Mutations in a minibinder against a YkoF-domain protein

The target was the thiamin/hydroxymethyl pyrimidine-binding YkoF putative domain-containing protein from Bacillales.

Target sequence: MNNQCGTSPIVGFRFTLSPMTSDFVSVIKGALKETNLQNVWRHTDDVSTVIRGRSEHVFDVAKAVLSHATKTGEHVSMSGTFSVGCPGDTAGDNLLDVTTDPVNGPVSTQYVSSQFALYPLGDAKYMDIIYEEIAFAKERGVFNDSMHYASGIHGDIEPVFSFYEATFDRVRAKTSHVVMTVTFSVNSPSHEGRNDA

Starting binder sequence: GVTIRKVLETIKAGDMDEARKLANQLGDSKNMQNAKAYLEVFIDKPKRYKPVVEEVLASDDDDDDKMFAQLRAAMWRHSQNPLQ

Predicted starting complex, target first:
């Protein structure tokens, strides 16, 4: 049995996708079918899906999946965990050598509400790192509000995912083991009054 | 004051450090914060978004609200029929 985290720099994202429609299977399957997965390792079990690869491709795929799932106008939730530094094995490591250019196209101007929590593990100054990234969210124009256990992020999908990729990469440059939890909510009835421009 | 057009011109000129400084001087209104968020995307990946930047700059608009509307429209068109 493997008792160690391993040392691969591979980035993982384990997530669930929850379209609030009775046709949710079709929406999920359609989103995965339309997404170019060539540069990520992927596995789906009875609870969630995990993708692994270079940071650039993991964020590209996550963004594309959410975008494709929301094209129908349905209320969609995506929830998951980005992680680096404790991969457990080497599955997908052959994909660390691919080019960094995204293989999915730009996404539509879909507005998203999101929350995230950042866990820079193994660094005694983890709170300083967290506060620094909250300030970074404000500089990027995507910060919404602070709340218990999370920070609120909002904007169109492109800027929001660009922020998450940047903040994750900034933090992994400071500490070797990083976990970032995210939740995305699109087309929720609770979004009444938000900017639709 | 700093305008969206000025930031886009700076991005096109290739001066990303200056473009980011200018983007941070945009106003605090909701539209200007949304525009800033997009401008940061363009600054981070200028080769990828070069066609969008050029499309928005081809407009003669100088008003920031109109420029932001053009920016979002160009992004939408790019997502439907990406420029080659």
């Amino acid at each position: 049995m493997n008792n160690q985290c391993g040392t691969s720099p591979i980035v993982g994202f384990r997530f669930t996708l929850s379209p609030m429609t009775s046709d949710f299977v079709s929406v999920i399957k359609g989103a995965l079918k339309e997404t170019n997965l060539q540069n990520v390792w992927r596995h789906t079990d009875d609870v969630s899906t995990v993708i692994r690869g270079r940071s650039e491709h993991v964020f590209d795929v996550a963004k594309a999946v959410l975008s494709h799932a929301t094209k129908t106008g349905e209320h969609v939730s995506m929830s998951g965990t980005f992680s680096v530094g404790c991969p457990g094995d080497t599955a997908g490591d052959n994909l660390l050598d691919v080019t960094t250019d995204p293989v999915n196209g730009p996404v539509s101007t879909q507005y998203v509400s999101s929350q995230f929590a950042l866990y820079p593990l193994g660094d005694a100054k983890y709170m300083d790192i967290i506060y620094e990234e909250i300030a970074f969210a404000k500089e990027r124009g995507v910060f919404n509000d602070s709340m218990h256990y999370a920070s609120g992020i909002h904007g169109d999908i492109e800027p929001v995912f660009s922020f998450y990729e940047a903040t994750f990469d900034r933090v992994r440059a400071k500490t070797s083991h990083v976990v970032m939890t995210v939740t995305f909510s699109v087309n929720s009835p609770s979004h009444e009054g938000r900017n639709d421009a | 004051g700093v305008t969206i057009r000025k930031v886009l011109e700076t991005i096109k000129a290739g001066d990303m450090d200056e473009a980011r400084k200018l983007a941070n001087q945009l106003g605090d209104s909701k539209n200007m914060q949304n525009a800033k968020a997009y401008l940061e995307v363009f600054i981070d990946k200028p080769k990828r978004y070069k066609p969008v930047v050029e499309e928005v700059l081809a407009s003669d608009d100088d008003d920031d609200d109109k420029m932001f509307a053009q920016l979002r429209a160009a992004m939408w068109r790019h997502s439907q029929n990406p420029l080659q």

Every structure and binding effect described here was computed, and none was measured.

1. Once R20Y and R48V were introduced, the starting design became a tighter predicted binder. Both arginines had sat near positive target residues, R20 on helix 2 beside R140, and R48 on helix 4 beside K63. The new tyrosine only grazed target E139 and R140, while the valine kept the packing on target P102 but gave up a hydrogen bond to the N104 backbone. Relief of charge repulsion was the likely benefit, though neither mutation was tested alone. This candidate became the parent, the design on which further mutations were made.

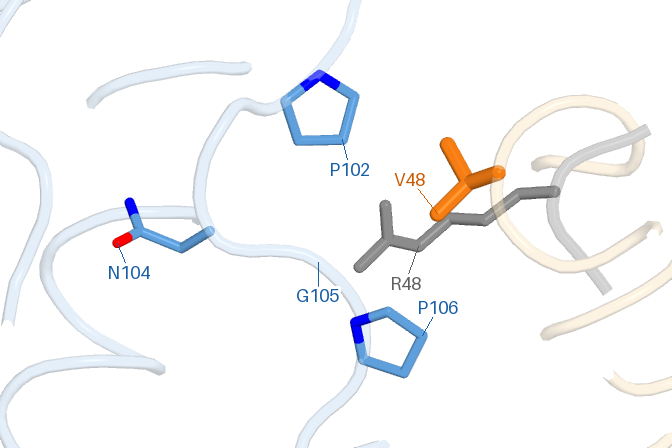
R48V beside target P102, N104, G105 and P106, with the old side chain gray, the new one orange and target residues blue. Dashes in these pictures mark polar contacts in a single prediction; the discussion ignores those that don't recur across predictions.

2. Against that parent, Y38N with R72L came out far worse in predicted binding. Binder Y38, on helix 3, had lain against target T109, D156, E158 and P159 and hydrogen-bonded to D156, while R72 on helix 5 had rested on T109. The candidate could not be placed reliably on the target, so its contacts were unknown. Loss of the broad aromatic surface was a plausible cause.

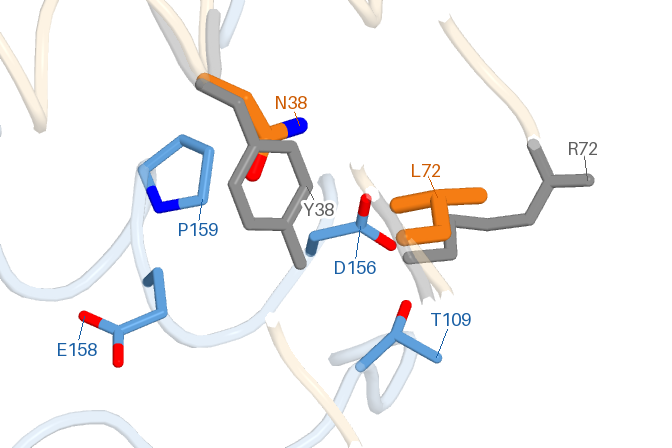
Y38N and R72L with target T109, D156, E158 and P159.

3. For the Y38Q and V41G candidate, modelled affinity fell far below the parent's. Again no dependable binding arrangement emerged. Glutamine can hydrogen-bond but lacks the tyrosine's flat ring, and glycine removed the side chain that had touched target P159. Glycine may also have destabilized helix 3.

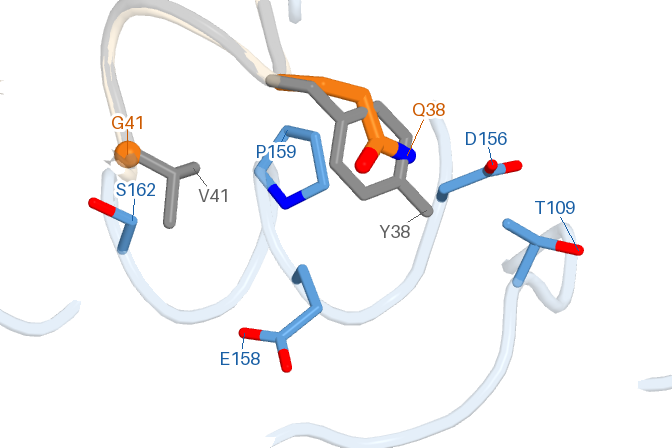
Y38Q and V41G, superimposed on the parent's pose, with target T109, D156, E158, P159 and S162.

4. Predicted affinity went up with Q33R and E40Y, both on helix 3. Binder position 33 went from no stable contact to a glancing one with target G141. At position 40, tyrosine packed against target R140 as the glutamate had, and a ring can offer arginine a broader face to lie on. Binder Y20 also settled against target E139, although binder K36 lost its hydrogen bond to that residue's backbone. These modest changes did not establish which mutation mattered, and both were carried forward.

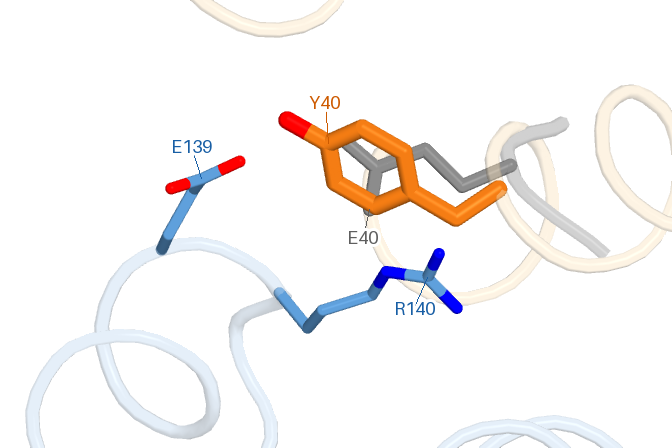
E40Y with target E139 and R140.

5. Of the parent and the candidate carrying K47E and N81L, the better predicted binder was the parent. K47, on binder helix 4, had formed a salt bridge with target D101, which glutamate, being negative itself, could not replace. Loop position 81 made no lasting contact in either form, so the charge reversal was the likelier cause.

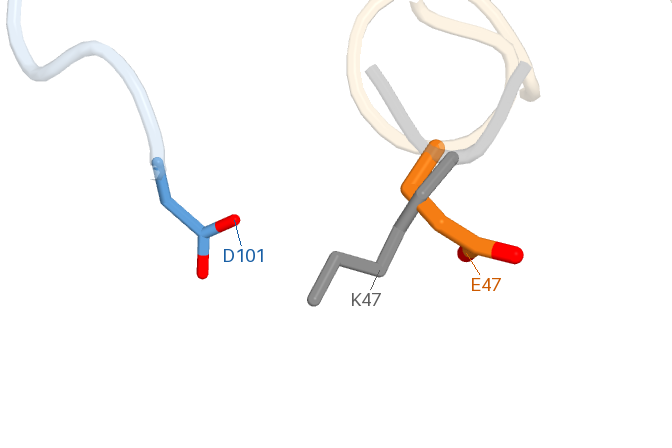
K47E with target D101.

6. For this binder, Y20F, D44N and Q84A together hindered predicted binding. Without its hydroxyl, binder residue 20 lost a hydrogen bond to target E139 and most of its packing there. On helix 3, N44 kept the hydrogen bond to target S162 but lacked the charge for the salt bridge with R140. Binder residue 84 held no contact either way. Two conservative mutations had each removed a polar interaction, and either could have been responsible.

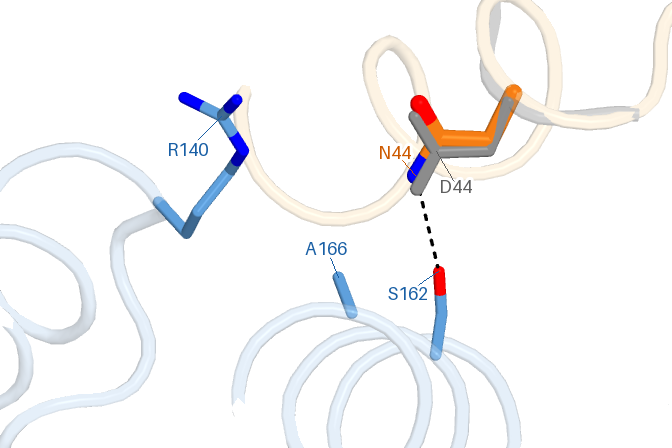
D44N with target R140, S162 and A166.

7. With Y38N and S79A in place, the design became a much weaker binder in the prediction. Binder N38 scarcely reached target D156 and P159, and binder R72 lost its packing on T109 and its salt bridge to D156. On helix 5, A79 lay against target V107 and S108 just as the serine had. Suspicion therefore fell on the missing tyrosine, whose loss new hydrogen bonds from binder Q80 apparently could not offset.

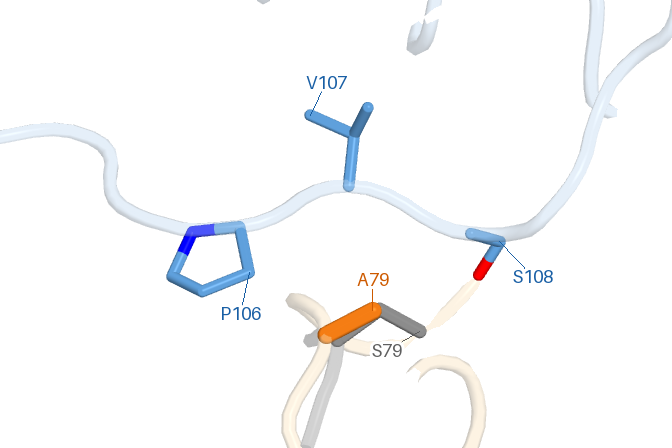
S79A with target P106, V107 and S108.

8. Compared with the parent, Y20K, W76N and S79A gave better computed binding. The bulky W76 on helix 5 had only brushed target S108 and T109, whereas asparagine packed against T109 and hydrogen-bonded to both its side chain and its backbone. Binder K20 let go of target E139, but binder K36 and Y40 picked up hydrogen bonds to it. A79 retained the serine's packing. The polar fit of N76 seemed the best explanation, though it was not isolated, and the result argued against S79A as the main problem in candidate 7. All three mutations passed into the new parent.

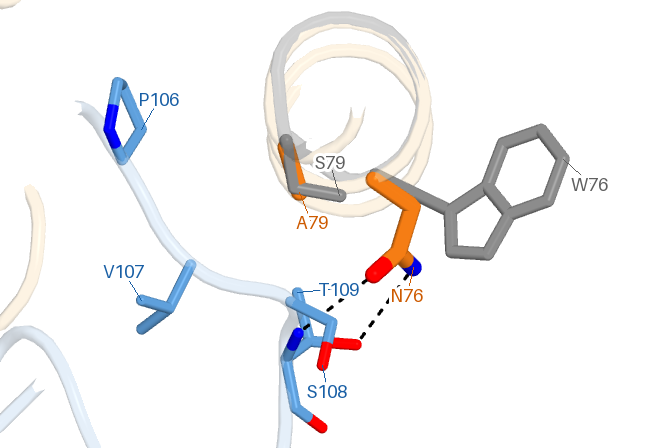
S79A and W76N with target P106, V107, S108 and T109.

9. For the K12L and V41T candidate, expected affinity stayed about level, and the parent was retained. Position 12, on binder helix 1, did not engage the target. Binder V41 had touched target E158, P159 and S162, and threonine kept only S162. A new backbone hydrogen bond between binder A37 and target R140 may have compensated.

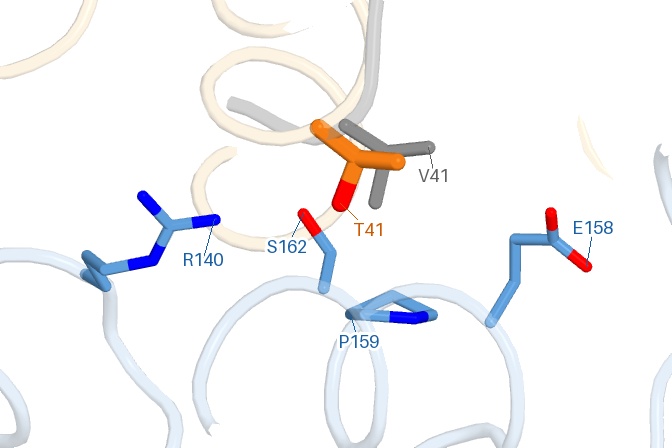
V41T with target R140, E158, P159 and S162.

10. Predicted affinity remained much the same with R33M and R72Q, and neither was kept. Binder residue 33 stayed at the fringe of the interface. Q72 still leaned on target T109 but lost the hydrogen bond to it and the salt bridge to target D156. That bridge was apparently worth less than it looked, perhaps because charged groups pay to shed water when they pair.

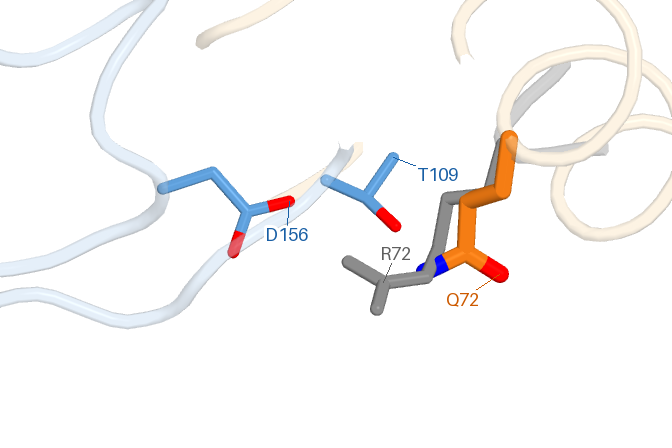
R72Q with target T109 and D156.

11. Between the parent and the A79L, P82R and L83Y candidate, the prediction strongly preferred the parent. Leucine contacted target P106 and V107 instead of V107 and S108, while in the binder's tail R82 reached target N104 and Y83 reached H68. Meanwhile, binder Y38 lost its packing on target E158, and binder Y49 and R72 lost hydrogen bonds to K63 and T109, respectively. Added bulk may have disturbed the fit, but candidate 9 had tolerated those same losses, so they did not explain the size of the drop.

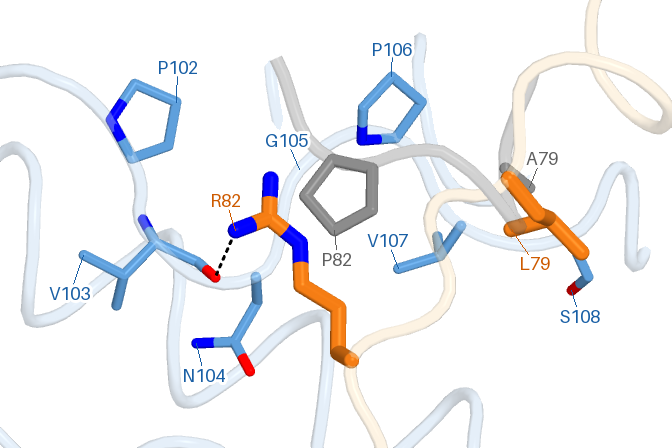
P82R and A79L, with the parent superimposed on the new pose, beside target residues P102 through S108.

12. Y40I, K47F and R72D together severely impaired modelled binding. No trustworthy pose was obtained. The mutations removed the binder ring that had rested on target E139 and R140 and the lysine that had paired with target D101. They also put a negative charge where arginine had paired with target D156, which could be more costly than the neutral glutamine tolerated earlier. The three effects could not be separated.

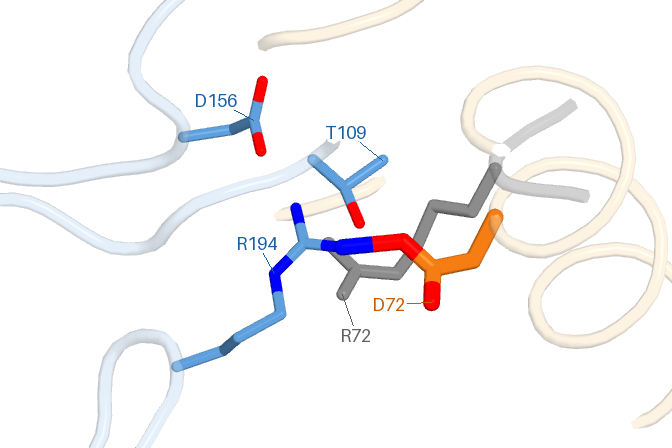
R72D with target T109, D156 and R194.

13. Once V41T, N76D and L83G were introduced, predicted binding was neither tighter nor weaker, and the parent stood. Binder T41 behaved as before, and tail position 83 remained uninvolved. D76 reproduced the asparagine's packing and hydrogen bonds with target T109, suggesting that size and hydrogen bonding mattered more here than charge.

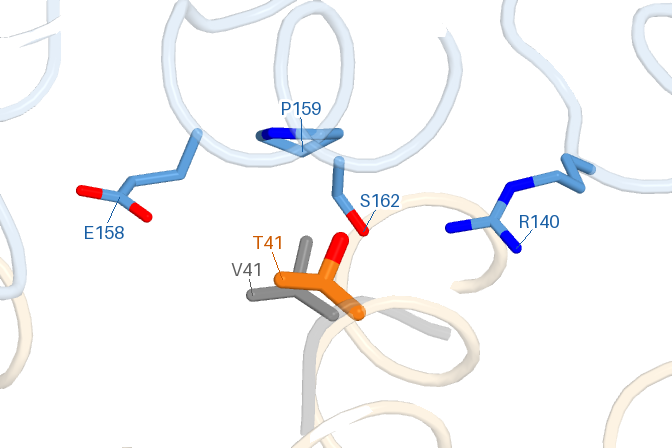
V41T with target R140, E158, P159 and S162.

14. Set against the parent, Y38I with K45Y was computed to bind far worse. Isoleucine held on to target P159 but lost D156 and E158, so a hydrophobic side chain alone seemed a poor substitute for tyrosine. In the binder loop, Y45 traded a salt bridge with target E165 for a faint touch on S162. The binder also shifted, and its Y40 and D44 lost hydrogen bonds. Both mutations could have contributed.

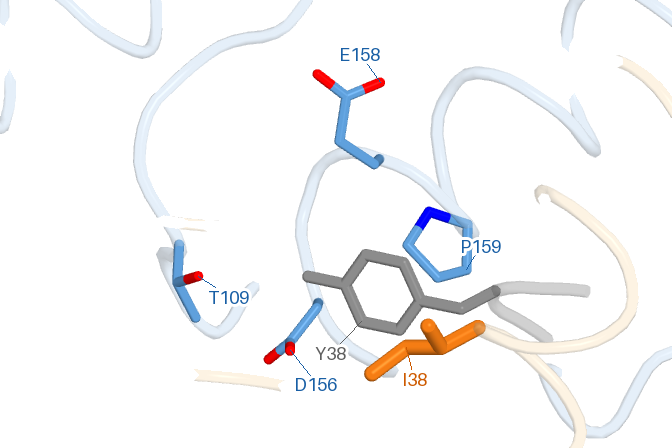
Y38I with target T109, D156, E158 and P159.

15. For the K47Q and L83F candidate, modelled affinity held level, and the parent was unchanged. Neither new side chain made a persistent contact, so the salt bridge to target D101 was lost at no evident cost. This refined the reading of candidate 5, where the trouble may have been repulsion between glutamate and D101, or the accompanying N81L, more than the missing bridge.

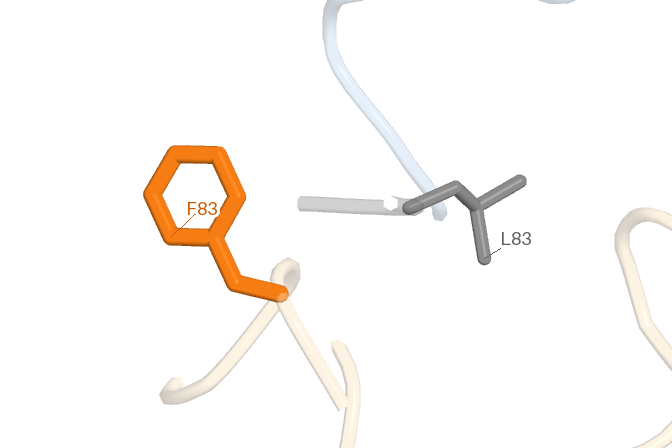
L83F, with the parent superimposed on the new pose and no target residue near enough to draw.

16. Predicted affinity went down with N24R, Y40R and D44E. Binder R24, on helix 2, turned a marginal contact with target E139 into a salt bridge, and R40 bridged to it too. E44 preserved the aspartate's interactions with target R140 and S162. However, R40 now brought positive charge against R140, and binder K36 lost its hydrogen bond to the E139 backbone. Those costs plausibly outweighed the added salt bridges.

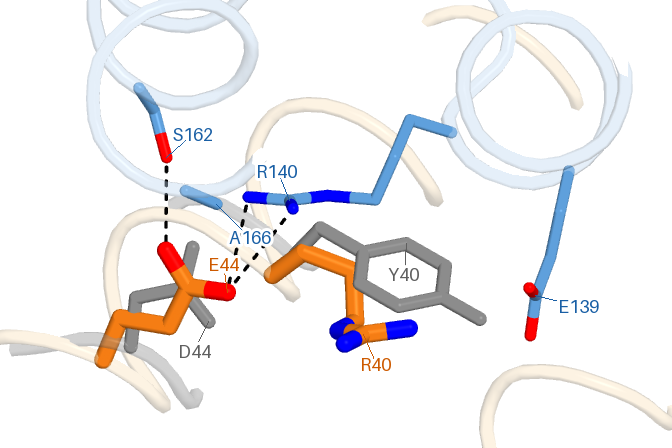
Y40R and D44E with target E139, R140, S162 and A166.

17. Of the parent and the A37D, Y49F and A79N candidate, the parent was by far the better predicted binder. D37 on helix 3 still touched target P159, but brought a charge to a nonpolar contact. F49 on helix 4 kept its packing on target P106 and E158 while losing the hydrogen bonds to K63 and E158. Binder N79 came away from target V107 and S108, and the whole pose moved. Any of these could have been costly.

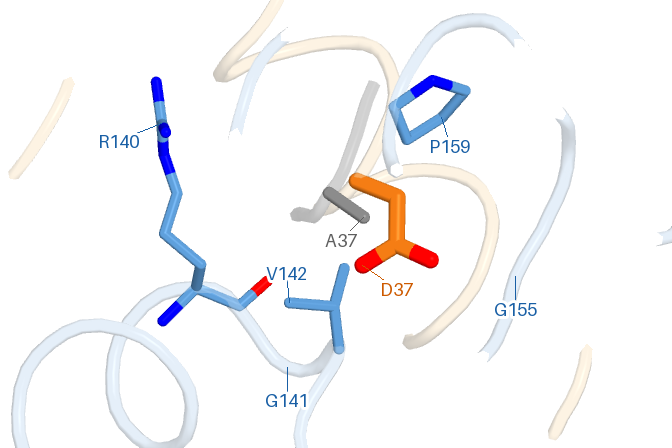
A37D with target R140, G141, V142, G155 and P159.

The best design overall was candidate 8, which carried R20K, Q33R, E40Y, R48V, W76N and S79A relative to the start. It was predicted to bind far better than the starting design, with a confidently modelled interface.

Final binder sequence: GVTIRKVLETIKAGDMDEAKKLANQLGDSKNMRNAKAYLYVFIDKPKVYKPVVEEVLASDDDDDDKMFAQLRAAMNRHAQNPLQ

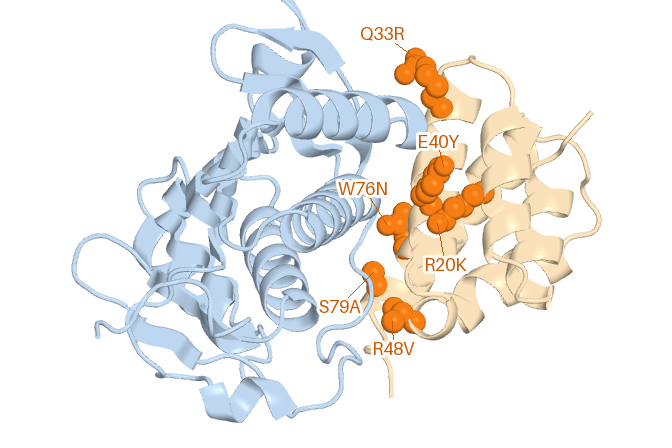
The final complex, with the target pale blue, the binder pale orange and side chains that differ from the start as orange spheres.

The predictions favored an interface built around binder helix 3, with tyrosine at position 38 covering target D156, E158 and P159. Every candidate that replaced it fared far worse, although each carried another mutation. Around it, the preferred binder residues were alanine at 37, tyrosine at 40 against target E139 and R140, valine or threonine at 41, and an acid at 44 for target R140 and S162. Binder K45, paired with target E165, and Y49, bonded to target K63 and E158, also appeared worth keeping.

On the flanks, the predictions favored valine at binder position 48 against target P102, asparagine or aspartate at 76 for target T109, and a small residue at 79 against target V107 and S108. Binder positions 47 and 72 tolerated glutamine despite losing their salt bridges. The features to avoid, as inferred from combined mutations, were arginines crowding target R140 or K63, acids at binder positions 37, 47 or 72, and larger side chains at 79.